Scientist: I'll start with the two sequences. The target is a CBS domain-containing protein from an unclassified member of the Acidobacteriota, possibly one domain of a longer chain: MKAKEIMTRDPITCLPQTTIEDLCETLRRENINGAPVVDEAGRLVGIVSQDDVIFRRGRPNEDIQPPRDIKDLFQRGFASIADSDAGPRRVEDIMTREVISADEETPIEQLCRTMWERRIHRIPITRGGKLSGIVSSLDLCKIIANGKVSLSQ
The binder is an 84-residue minibinder, and its starting design is: SKRRKKRMLLAIRMLRLKAKTLIKEVVENDDLSKKEKEEKAEEINNAFLEVVKEKLEEAGLPDQEEIYEKVKKESRKDKDELLQ

Here is the predicted structure of the unmutated complex.
């Protein structure tokens, strides 16, 4: 069974030039924690998450000090999003460029191994570098739960 | 001013989403007892609400109490749903 057979097609994405404000609204509206970043040709060029927004690397002091506690985390996150003095930033300024992805023809067993070894829960699926879909760990769980699999002999 | 309020409300919504993520991680941690999960989830939610209250008061918005009470109800519902 291959990634293309189980993947969610047309995942929510954003562009490298998307502003942080528009990204935040998309994450909130769609109730998602992150999105693949695709260019105008549909090529997968990055991935961005709510944590990339909250812990923005563009603020000098925030990049070198971890939050002291959970309240400090929320205080820093509030400032990062609400502080207009930082000016608008784009998704490309904070996104992860080294995206762990897989080809459409990747066996689902390999997707499971990648998720386990890299401690990730979603893998963007590509065809020739263009985003085709996304597979989540839940998608894999559903296949197992619904499949006729003999686990023991 | 309207733009500033819009950014504050967006920040509150994003941090509510972050609080949900943090609480979900606590609930899914099998090393924690049910009581420990409840205590940590409450701590996270209270920290979120304290920051929201402080920022609304600093801004001096005329409807700050109404905004705060709505956020408090919604975040408490989120926490309770995750804890089930």
């Amino acid at each position: 069974m291959k990634a293309k057979e189980i993947m969610t097609r047309d995942p929510i994405t954003c562009l490298p030039q998307t502003t942080i404000e528009d990204l935040c609204e998309t994450l909130r509206r769609e109730n998602i924690n992150g999105a693949p970043v695709v260019d105008e040709a549909g090529r997968l060029v990055g991935i961005v998450s709510q944590d990339d927004v909250i812990f923005r690397r563009g603020r000098p002091n925030e990049d070198i000090q971890p939050p002291r506690d959970i309240k400090d985390l929320f205080q820093r996150g509030f400032a990062s999003i609400a502080d207009s003095d930082a000016g608008p930033r784009r998704v490309e300024d904070i996104m992860t460029r080294e995206v762990i992805s897989a080809d459409e023809e990747t066996p689902i067993e390999q997707l499971c191994r990648t998720m386990w070894e890299r401690r990730i829960h979603r893998i963007p699926i590509t065809r020739g570098g263009k985003l085709s879909g996304i597979v989540s760990s839940l998608d894999l769980c559903k296949i197992i739960a619904n499949g006729k699999v003999s686990l023991s002999q | 001013s309207k733009r500033r309020k819009k950014r504050m409300l967006l920040a509150i919504r994003m941090l509510r989403l972050k609080a949900k993520t943090l609480i979900k991680e606590v609930v899914e941690n099998d090393d924690l007892s049910k009581k420990e999960k409840e205590e940590k989830a409450e701590e996270i939610n209270n920290a979120f609400l304290e920051v929201v209250k402080e920022k609304l008061e600093e801004a001096g918005l005329p409807d700050q109490e109404e905004i705060y009470e709505k956020v408090k109800k919604e975040s408490r519902k989120d926490k309770d749903e995750l804890l089930q």

Colleague: Every structure and binding effect we discuss is a computed estimate, and only an experiment could confirm it.

Scientist: What does the site look like?

Colleague: On the target, it is mostly helical. I54, F74, F78 and I81 offer greasy surface, with C24, L27 and I70 nearby. Polar and charged residues sit among them: E21, R28, Q50, D51 and K71. N33 lies in a loop. The binder covers this with helices 1 and 2.

Scientist: First mutant: M8->I/E50->D. In the starting design, M8 on helix 1 packs against target F78, and E50 on helix 2 forms a salt bridge with target K71. Is the pair predicted to help or hurt?

Colleague: Neither, by the prediction, so the starting design remains the running best. I8 still covers F78. D50 hardly reaches K71, perhaps because aspartate is shorter, while the binder's unchanged E54 gains an H-bond to Q75.

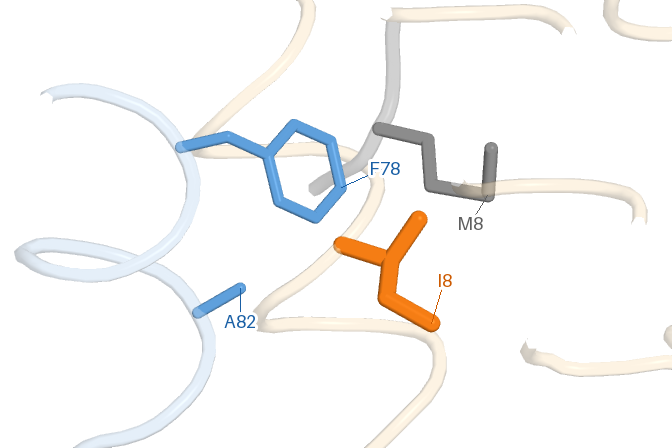
Close-up of M8->I near target residues F78 and A82, with the old side chain in gray, the new one in orange and the target in blue. These views use one predicted model apiece and draw its polar contacts as dashes; only those that persist from model to model count as bonds in the text.

Scientist: Next, A11->F/L17->H/K18->T, all on helix 1. A11 lies against F78 and I81, and L17 grazes L27 and Q50. K18 packs on Q50, I54, L73 and F74 and pairs with D51. Does the model leave this mutant binding better or worse than the running best?

Colleague: Much worse, as predicted, so it is dropped. The model can't place the mutant reliably, which leaves no new contacts to read. One plausible factor is that threonine has no positive charge to offer D51, but three replacements came together.

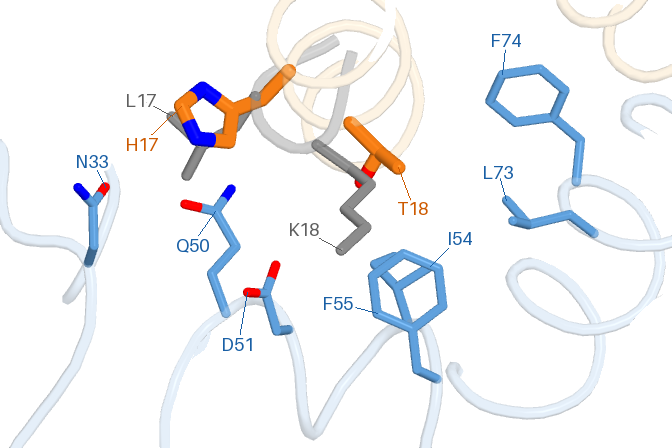
Close-up of K18->T and L17->H, with target residues including N33, Q50, D51, I54 and F74.

Scientist: Now R7->F/K18->R/E43->Q. R7 H-bonds to the backbone of A82 and also touches S84. K18 has the contacts you just heard, and E43 on helix 2 has no steady partner. How would you characterise the predicted impact on the bound state?

Colleague: Essentially unaltered, so the running best stands. F7 keeps only packing on A82. R18 holds the salt bridge with D51 and still packs on Q50 and I54, presumably because arginine is also long and positive. Q43 finds no steady partner either.

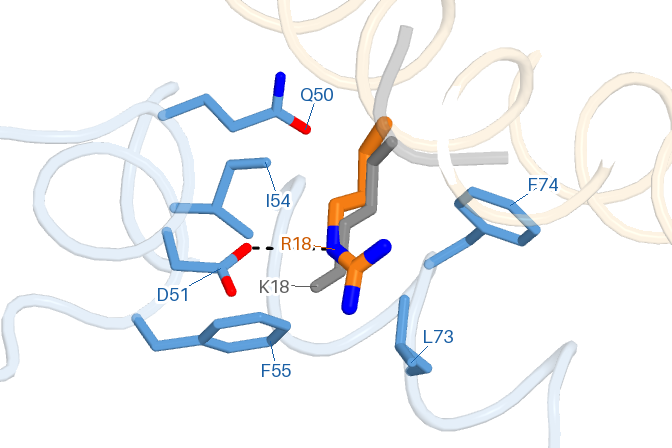
Close-up of K18->R, with target residues including Q50, D51, I54 and F74.

Scientist: M8->A/I44->L. M8 packs on F78, and I44 on helix 2 packs on F74. Would this mutant be expected to outcompete the running best for the target?

Colleague: Plausibly not; the two look evenly matched, and nothing is carried forward. A8 makes only slight contact with F78, and L44 shifts to I70. Both positions seem to tolerate a change between nonpolar side chains.

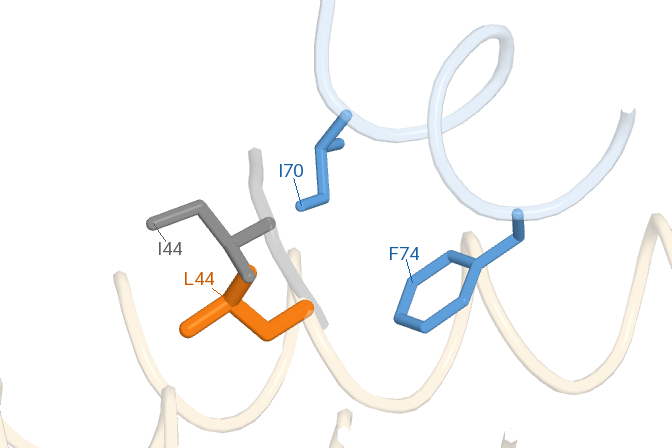
Close-up of I44->L with target residues I70 and F74.

Scientist: A11->L/E43->F/F48->W. A11 packs on F78 and I81, E43 has no steady contact, and F48 on helix 2 packs on F74. Describe the predicted binding consequence.

Colleague: Decline, and a large one, so the mutant is set aside. It has no trustworthy bound model. All three side chains get bigger, and the extra bulk may not fit, though the trial can't say which one matters.

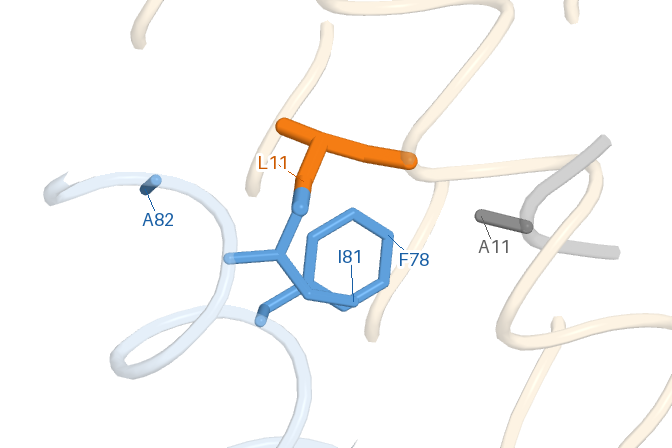
Close-up of A11->L with target residues F78, I81 and A82.

Scientist: M14->A/E50->A/K55->I. M14 on helix 1 packs on C24, Q50 and I81. E50 pairs with K71, and K55 on helix 2 lies against F78. Helped or hurt, in the prediction?

Colleague: Neither; the running best is unchanged. A14 and A50 keep only faint contact with their surroundings, while I55 still covers F78. E54 gains an H-bond to Q75, and R7's H-bond moves from the backbone of A82 to that of I81. Those gains may offset what was trimmed away.

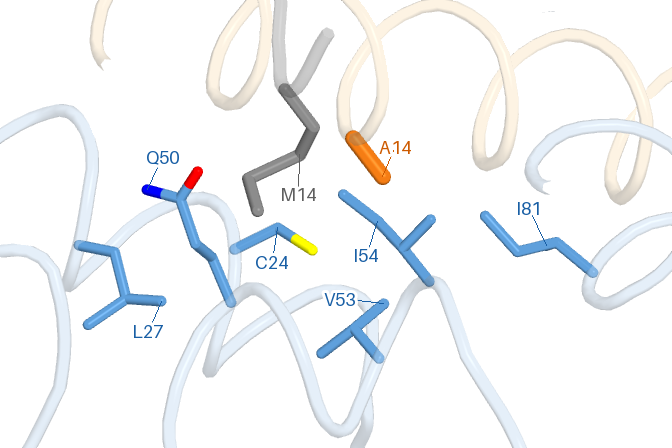
Close-up of M14->A, with target residues including C24, Q50, V53, I54 and I81.

Scientist: A11->M/L15->W/L17->S, all on helix 1. A11 touches F78 and I81, L15 packs on I54, F74, G77 and F78, and L17 brushes L27 and Q50. Is the mutant modelled as binding better or worse than the running best?

Colleague: Far worse, on the computed estimate, and it goes no further. Again there is no dependable pose. Larger side chains at 11 and 15 could crowd the surface, and serine gives up leucine's greasy contact, but the effects can't be separated.

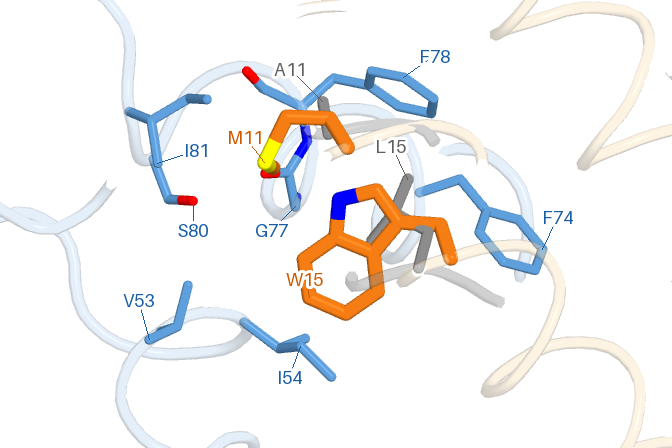
Close-up of L15->W and A11->M, with target residues including I54, F74, G77, F78 and I81.

Scientist: M8->I/M14->F/E69->Q. M8 packs on F78, M14 packs on C24, Q50 and I81, and E69 on helix 3 touches nothing steadily. What is the predicted impact on the bound state?

Colleague: It is stabilised, and this mutant becomes the running best. F14 keeps M14's contacts and adds I20 and V53. I8 still packs on F78, and Q69 stays without a steady contact. The broad aromatic ring at 14 is the likeliest source, since M8->I made no clear difference in its earlier pairing.

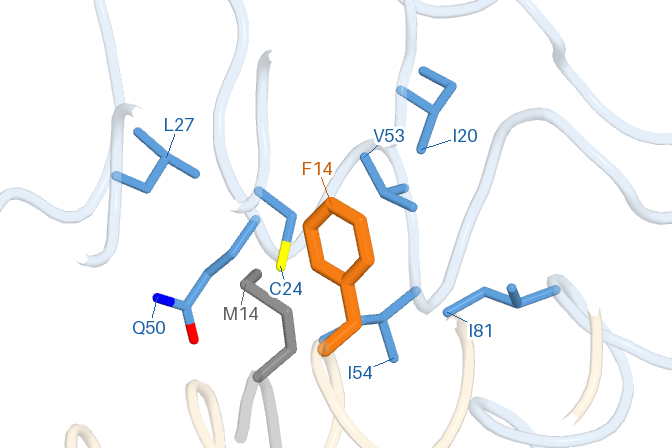
Close-up of M14->F, with target residues including I20, C24, Q50, V53 and I81.

Scientist: On that background, L10->A/A47->M. L10 on helix 1 packs on E21 and I81, and A47 on helix 2 packs on I70, K71 and F74. Would it be expected to outcompete the running best?

Colleague: Plausibly not; they look level, so the running best stays. A10 retains only a light touch on I81, and M47 covers I70 and F74. L17 gains packing on Q50 and L22 on F74, which may compensate for the smaller residue at 10.

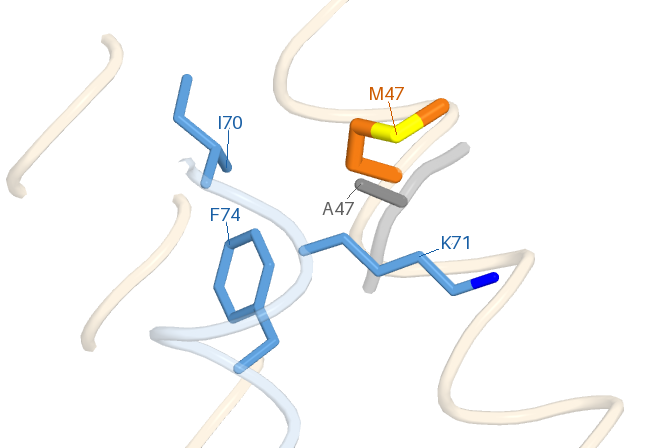
Close-up of A47->M with target residues I70, K71 and F74.

Scientist: F14->M/E50->D. F14 packs on I20, C24, Q50, V53 and I81, and E50 pairs with K71. A verdict on the predicted consequence?

Colleague: Decline, so F14 and E50 stay. M14 loses I20 and V53, and D50 scarcely meets K71. Since E50->D came at no clear cost in the first mutant, the lost aromatic surface is the likelier reason.

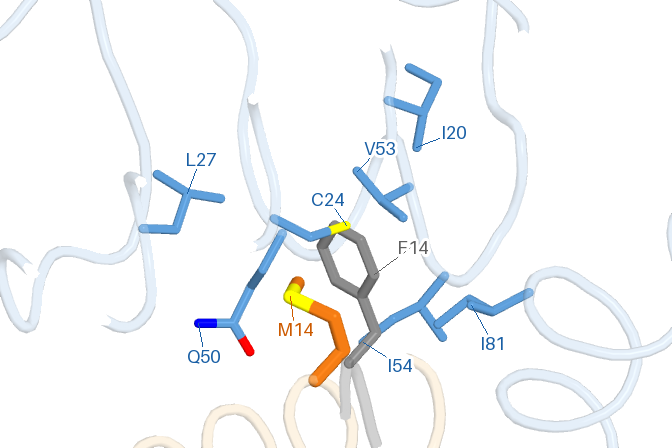
Close-up of F14->M, with target residues including I20, C24, Q50, V53 and I81.

Scientist: L17->I/A19->S/T21->Y on helix 1. L17 packs on R28, A19 on F74, and T21 H-bonds to N33 and Q50. Does the model say this helps or hurts?

Colleague: Hurts, and badly, so it is rejected. I17 still packs on R28 and S19 on F74. Y21 packs on N33 but loses both H-bonds, which may be part of the cost.

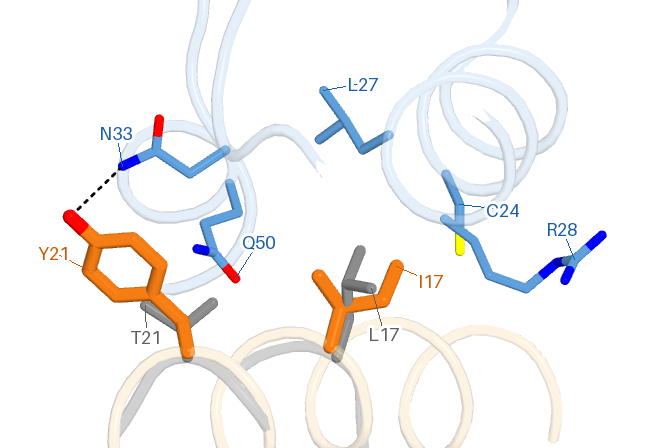
Close-up of L17->I and T21->Y, with target residues including R28, N33 and Q50.

Scientist: K18->Q/T21->Y/L22->Q. K18 pairs with D51 and packs on I54 and L73. T21 H-bonds to N33 and Q50, and L22 on helix 1 packs on I70. Is the mutant predicted to bind better or worse than the running best?

Colleague: Far worse, so it isn't kept. Q18 packs on I54, L73 and F74, yet its neutral side chain can't replace the salt bridge. Y21 again has packing on N33 in place of the H-bonds, and Q22 touches I70 and L73. The loss is shared among three replacements.

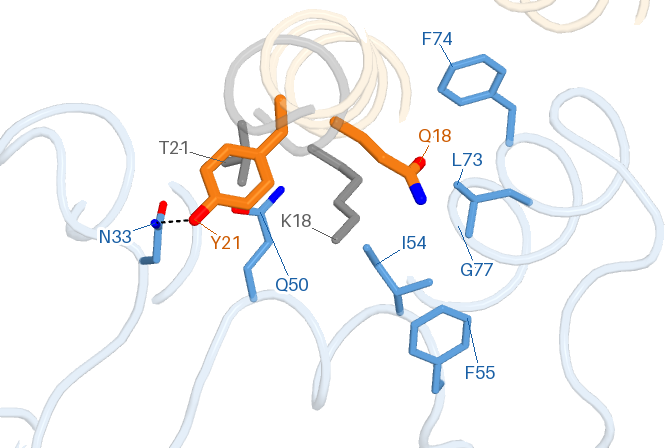
Close-up of K18->Q and T21->Y, with target residues including N33, Q50, I54, L73 and F74.

Scientist: K5->Y/E57->D. K5 is on helix 1 and E57 on helix 2, and neither has a steady contact with the target. How would you characterise the computed impact on the bound state?

Colleague: It is stabilised, and this mutant becomes the running best. Y5 and D57 don't touch the target steadily either, so the contacts don't explain the gain.

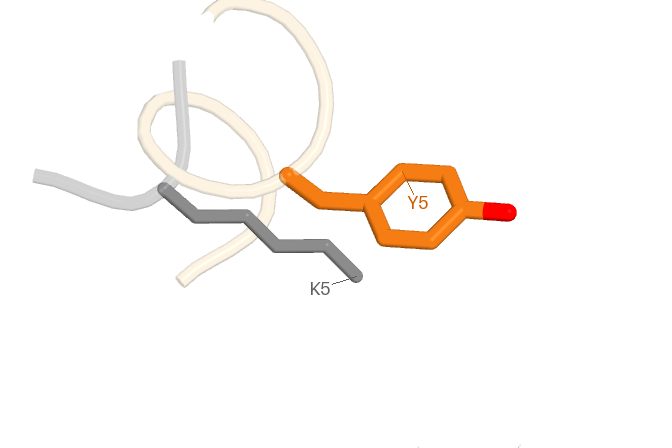
Close-up of K5->Y, with no target residue near enough to be drawn.

Scientist: Building on that, K18->Q/V51->D. K18 packs on Q50, I54, L73 and F74 and pairs with D51. V51 on helix 2 packs on K71, F74 and Q75. Would this mutant plausibly outcompete the running best?

Colleague: No, plausibly it would lose by a wide margin, so the running best holds. No bound arrangement can be trusted here. Removing a positive charge near D51 and putting a negative one beside F74 both look unfavorable.

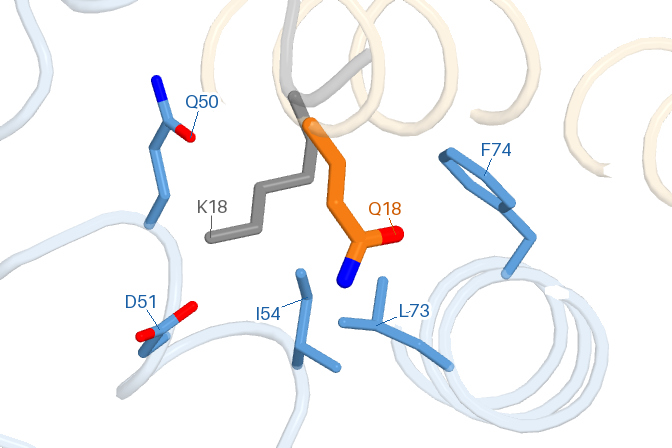
Close-up of K18->Q, the mutant laid onto the earlier design's pose, with target residues Q50, D51, I54, L73 and F74.

Scientist: L10->V/L17->V/K18->P on helix 1. L10 packs on E21, C24 and I81, and L17 on L27, R28, N31 and Q50. K18 has the same contacts as before. A verdict on the predicted consequence?

Colleague: Decline, and a steep one; nothing is carried forward. V10 and V17 make only weak contact, and P18 packs on Q50 alone. New salt bridges, R7 with E21 and R13 with E25, don't rescue it. Proline has no charge for D51 and tends to disrupt helices, a likely contributor.

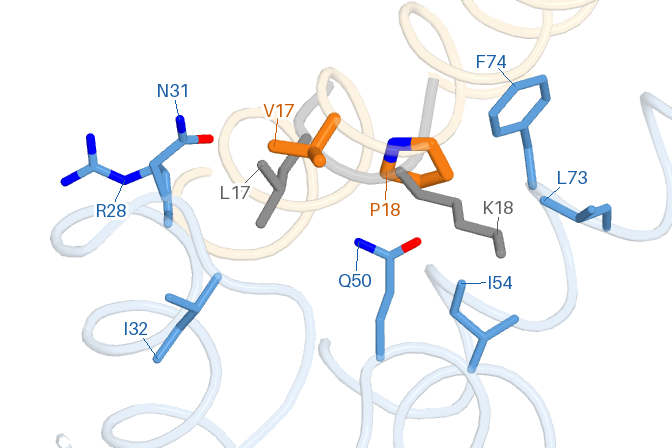
Close-up of K18->P and L17->V, with target residues including R28, N31, Q50, I54 and F74.

Scientist: R7->E/F14->L/L17->P. R7 H-bonds to the backbone of A82, F14 packs on C24, Q50, V53, I54 and I81, and L17 packs on L27, R28, N31 and Q50. Is this expected to help or hurt?

Colleague: Hurts, so the running best stays. E7 packs on A82 without the H-bond, and L14 reaches only V53 and I81. P17 has just a backbone H-bond to Q50. Less greasy surface at 14 and 17 is a reasonable explanation, though not an isolated one.

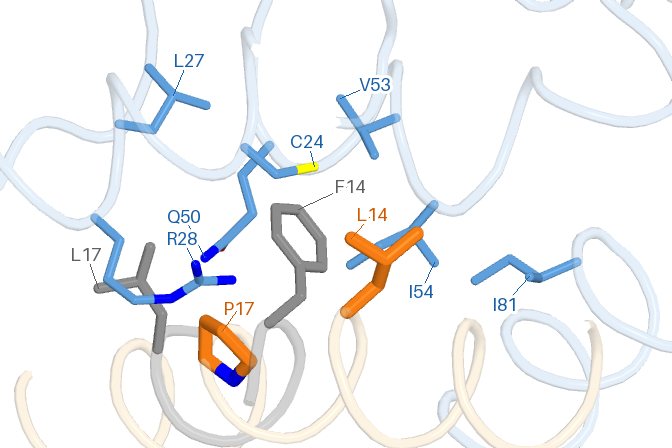
Close-up of F14->L and L17->P, with target residues including C24, R28, Q50, V53 and I81.

Scientist: F14->L/L15->F/E50->A. F14's contacts are as you just heard. L15 packs on F74, G77 and F78, and E50 pairs with K71. Does the model leave the mutant better or worse than the running best?

Colleague: Far worse, in the prediction, and it is discarded. L14 keeps C24, V53 and I81, while F15 actually gains I54 and I81. A50 touches nothing steadily, and E54 loses its own salt bridge with K71. Lost charge pairing may contribute, and the extra packing at 15 evidently doesn't make up for the rest.

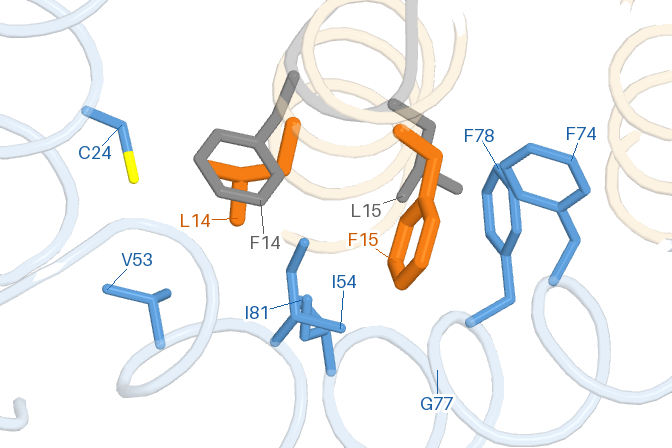
Close-up of F14->L and L15->F, with target residues including C24, V53, I54, F74, F78 and I81.

Scientist: L17->I/K18->S/V51->S. L17 packs on L27, R28, N31 and Q50. K18 pairs with D51 amid its packing, and V51 packs on K71, F74 and Q75. What is the predicted impact on the bound state?

Colleague: It is strongly destabilised, so the mutant is dropped. I17 keeps only R28, S18 has an H-bond to Q50, and S51 packs on F78. T21 also loses its H-bonds to N33 and Q50. Short, neutral serine can't replace lysine's reach and charge, which probably accounts for some of the loss.

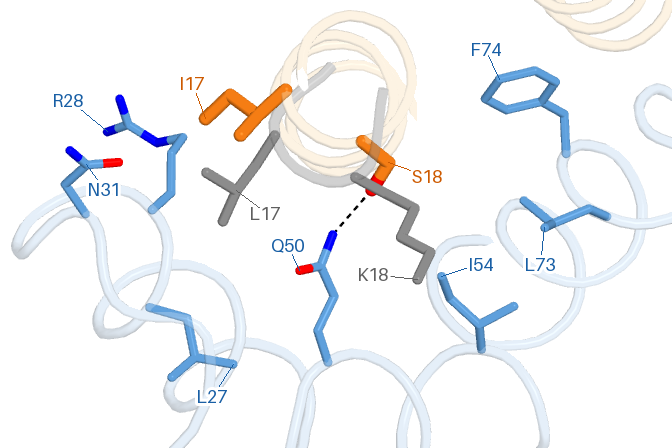
Close-up of K18->S and L17->I, with target residues including L27, R28, Q50, I54 and F74.

Scientist: Which design is the overall best, then?

Colleague: The one carrying K5->Y/M8->I/M14->F/E57->D/E69->Q, predicted to bind far better than the starting design. Its sequence is: SKRRYKRILLAIRFLRLKAKTLIKEVVENDDLSKKEKEEKAEEINNAFLEVVKEKLDEAGLPDQEEIYQKVKKESRKDKDELLQ

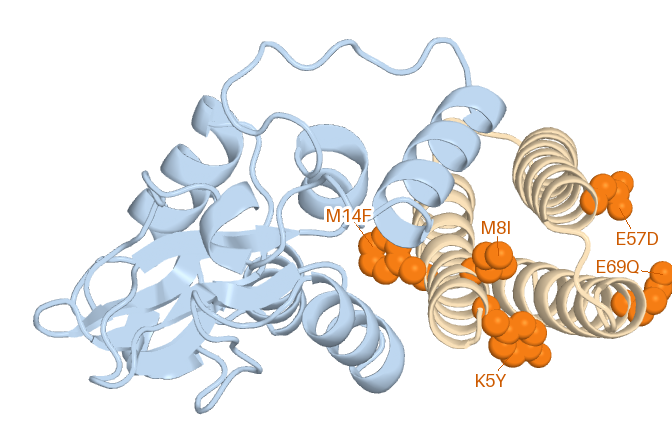
The whole final complex, with the target in pale blue, the binder in pale orange and the side chains that differ from the start as orange spheres.

Scientist: So what does this target want from a binder?

Colleague: The predictions favor a greasy helix 1 with one well-placed positive charge. Position 14 has the clearest lesson: phenylalanine, facing C24, V53 and I81, does better than methionine. Position 18 favors a long, positive side chain near D51. Arginine is tolerated there, while threonine, glutamine, proline and serine appear only in losing mutants.

Keep alanine at 11, beside F78 and I81, since every larger replacement sits in a mutant that fares far worse. Leucine at 15 and 17 and threonine at 21 also look worth keeping. On helix 2, V51 is best left nonpolar. Those lessons are less certain, because the replacements always came in groups.

Positions 8, 10, 44, 47 and 55 look more forgiving, at least in the nonpolar swaps that held level. The salt bridge from E50 to K71 seems helpful but not essential. Above all, avoid crowding position 11, removing the charge at 18, or putting polar groups against the greasy surface. And leave room for surprises: K5->Y/E57->D is predicted to help without touching the target.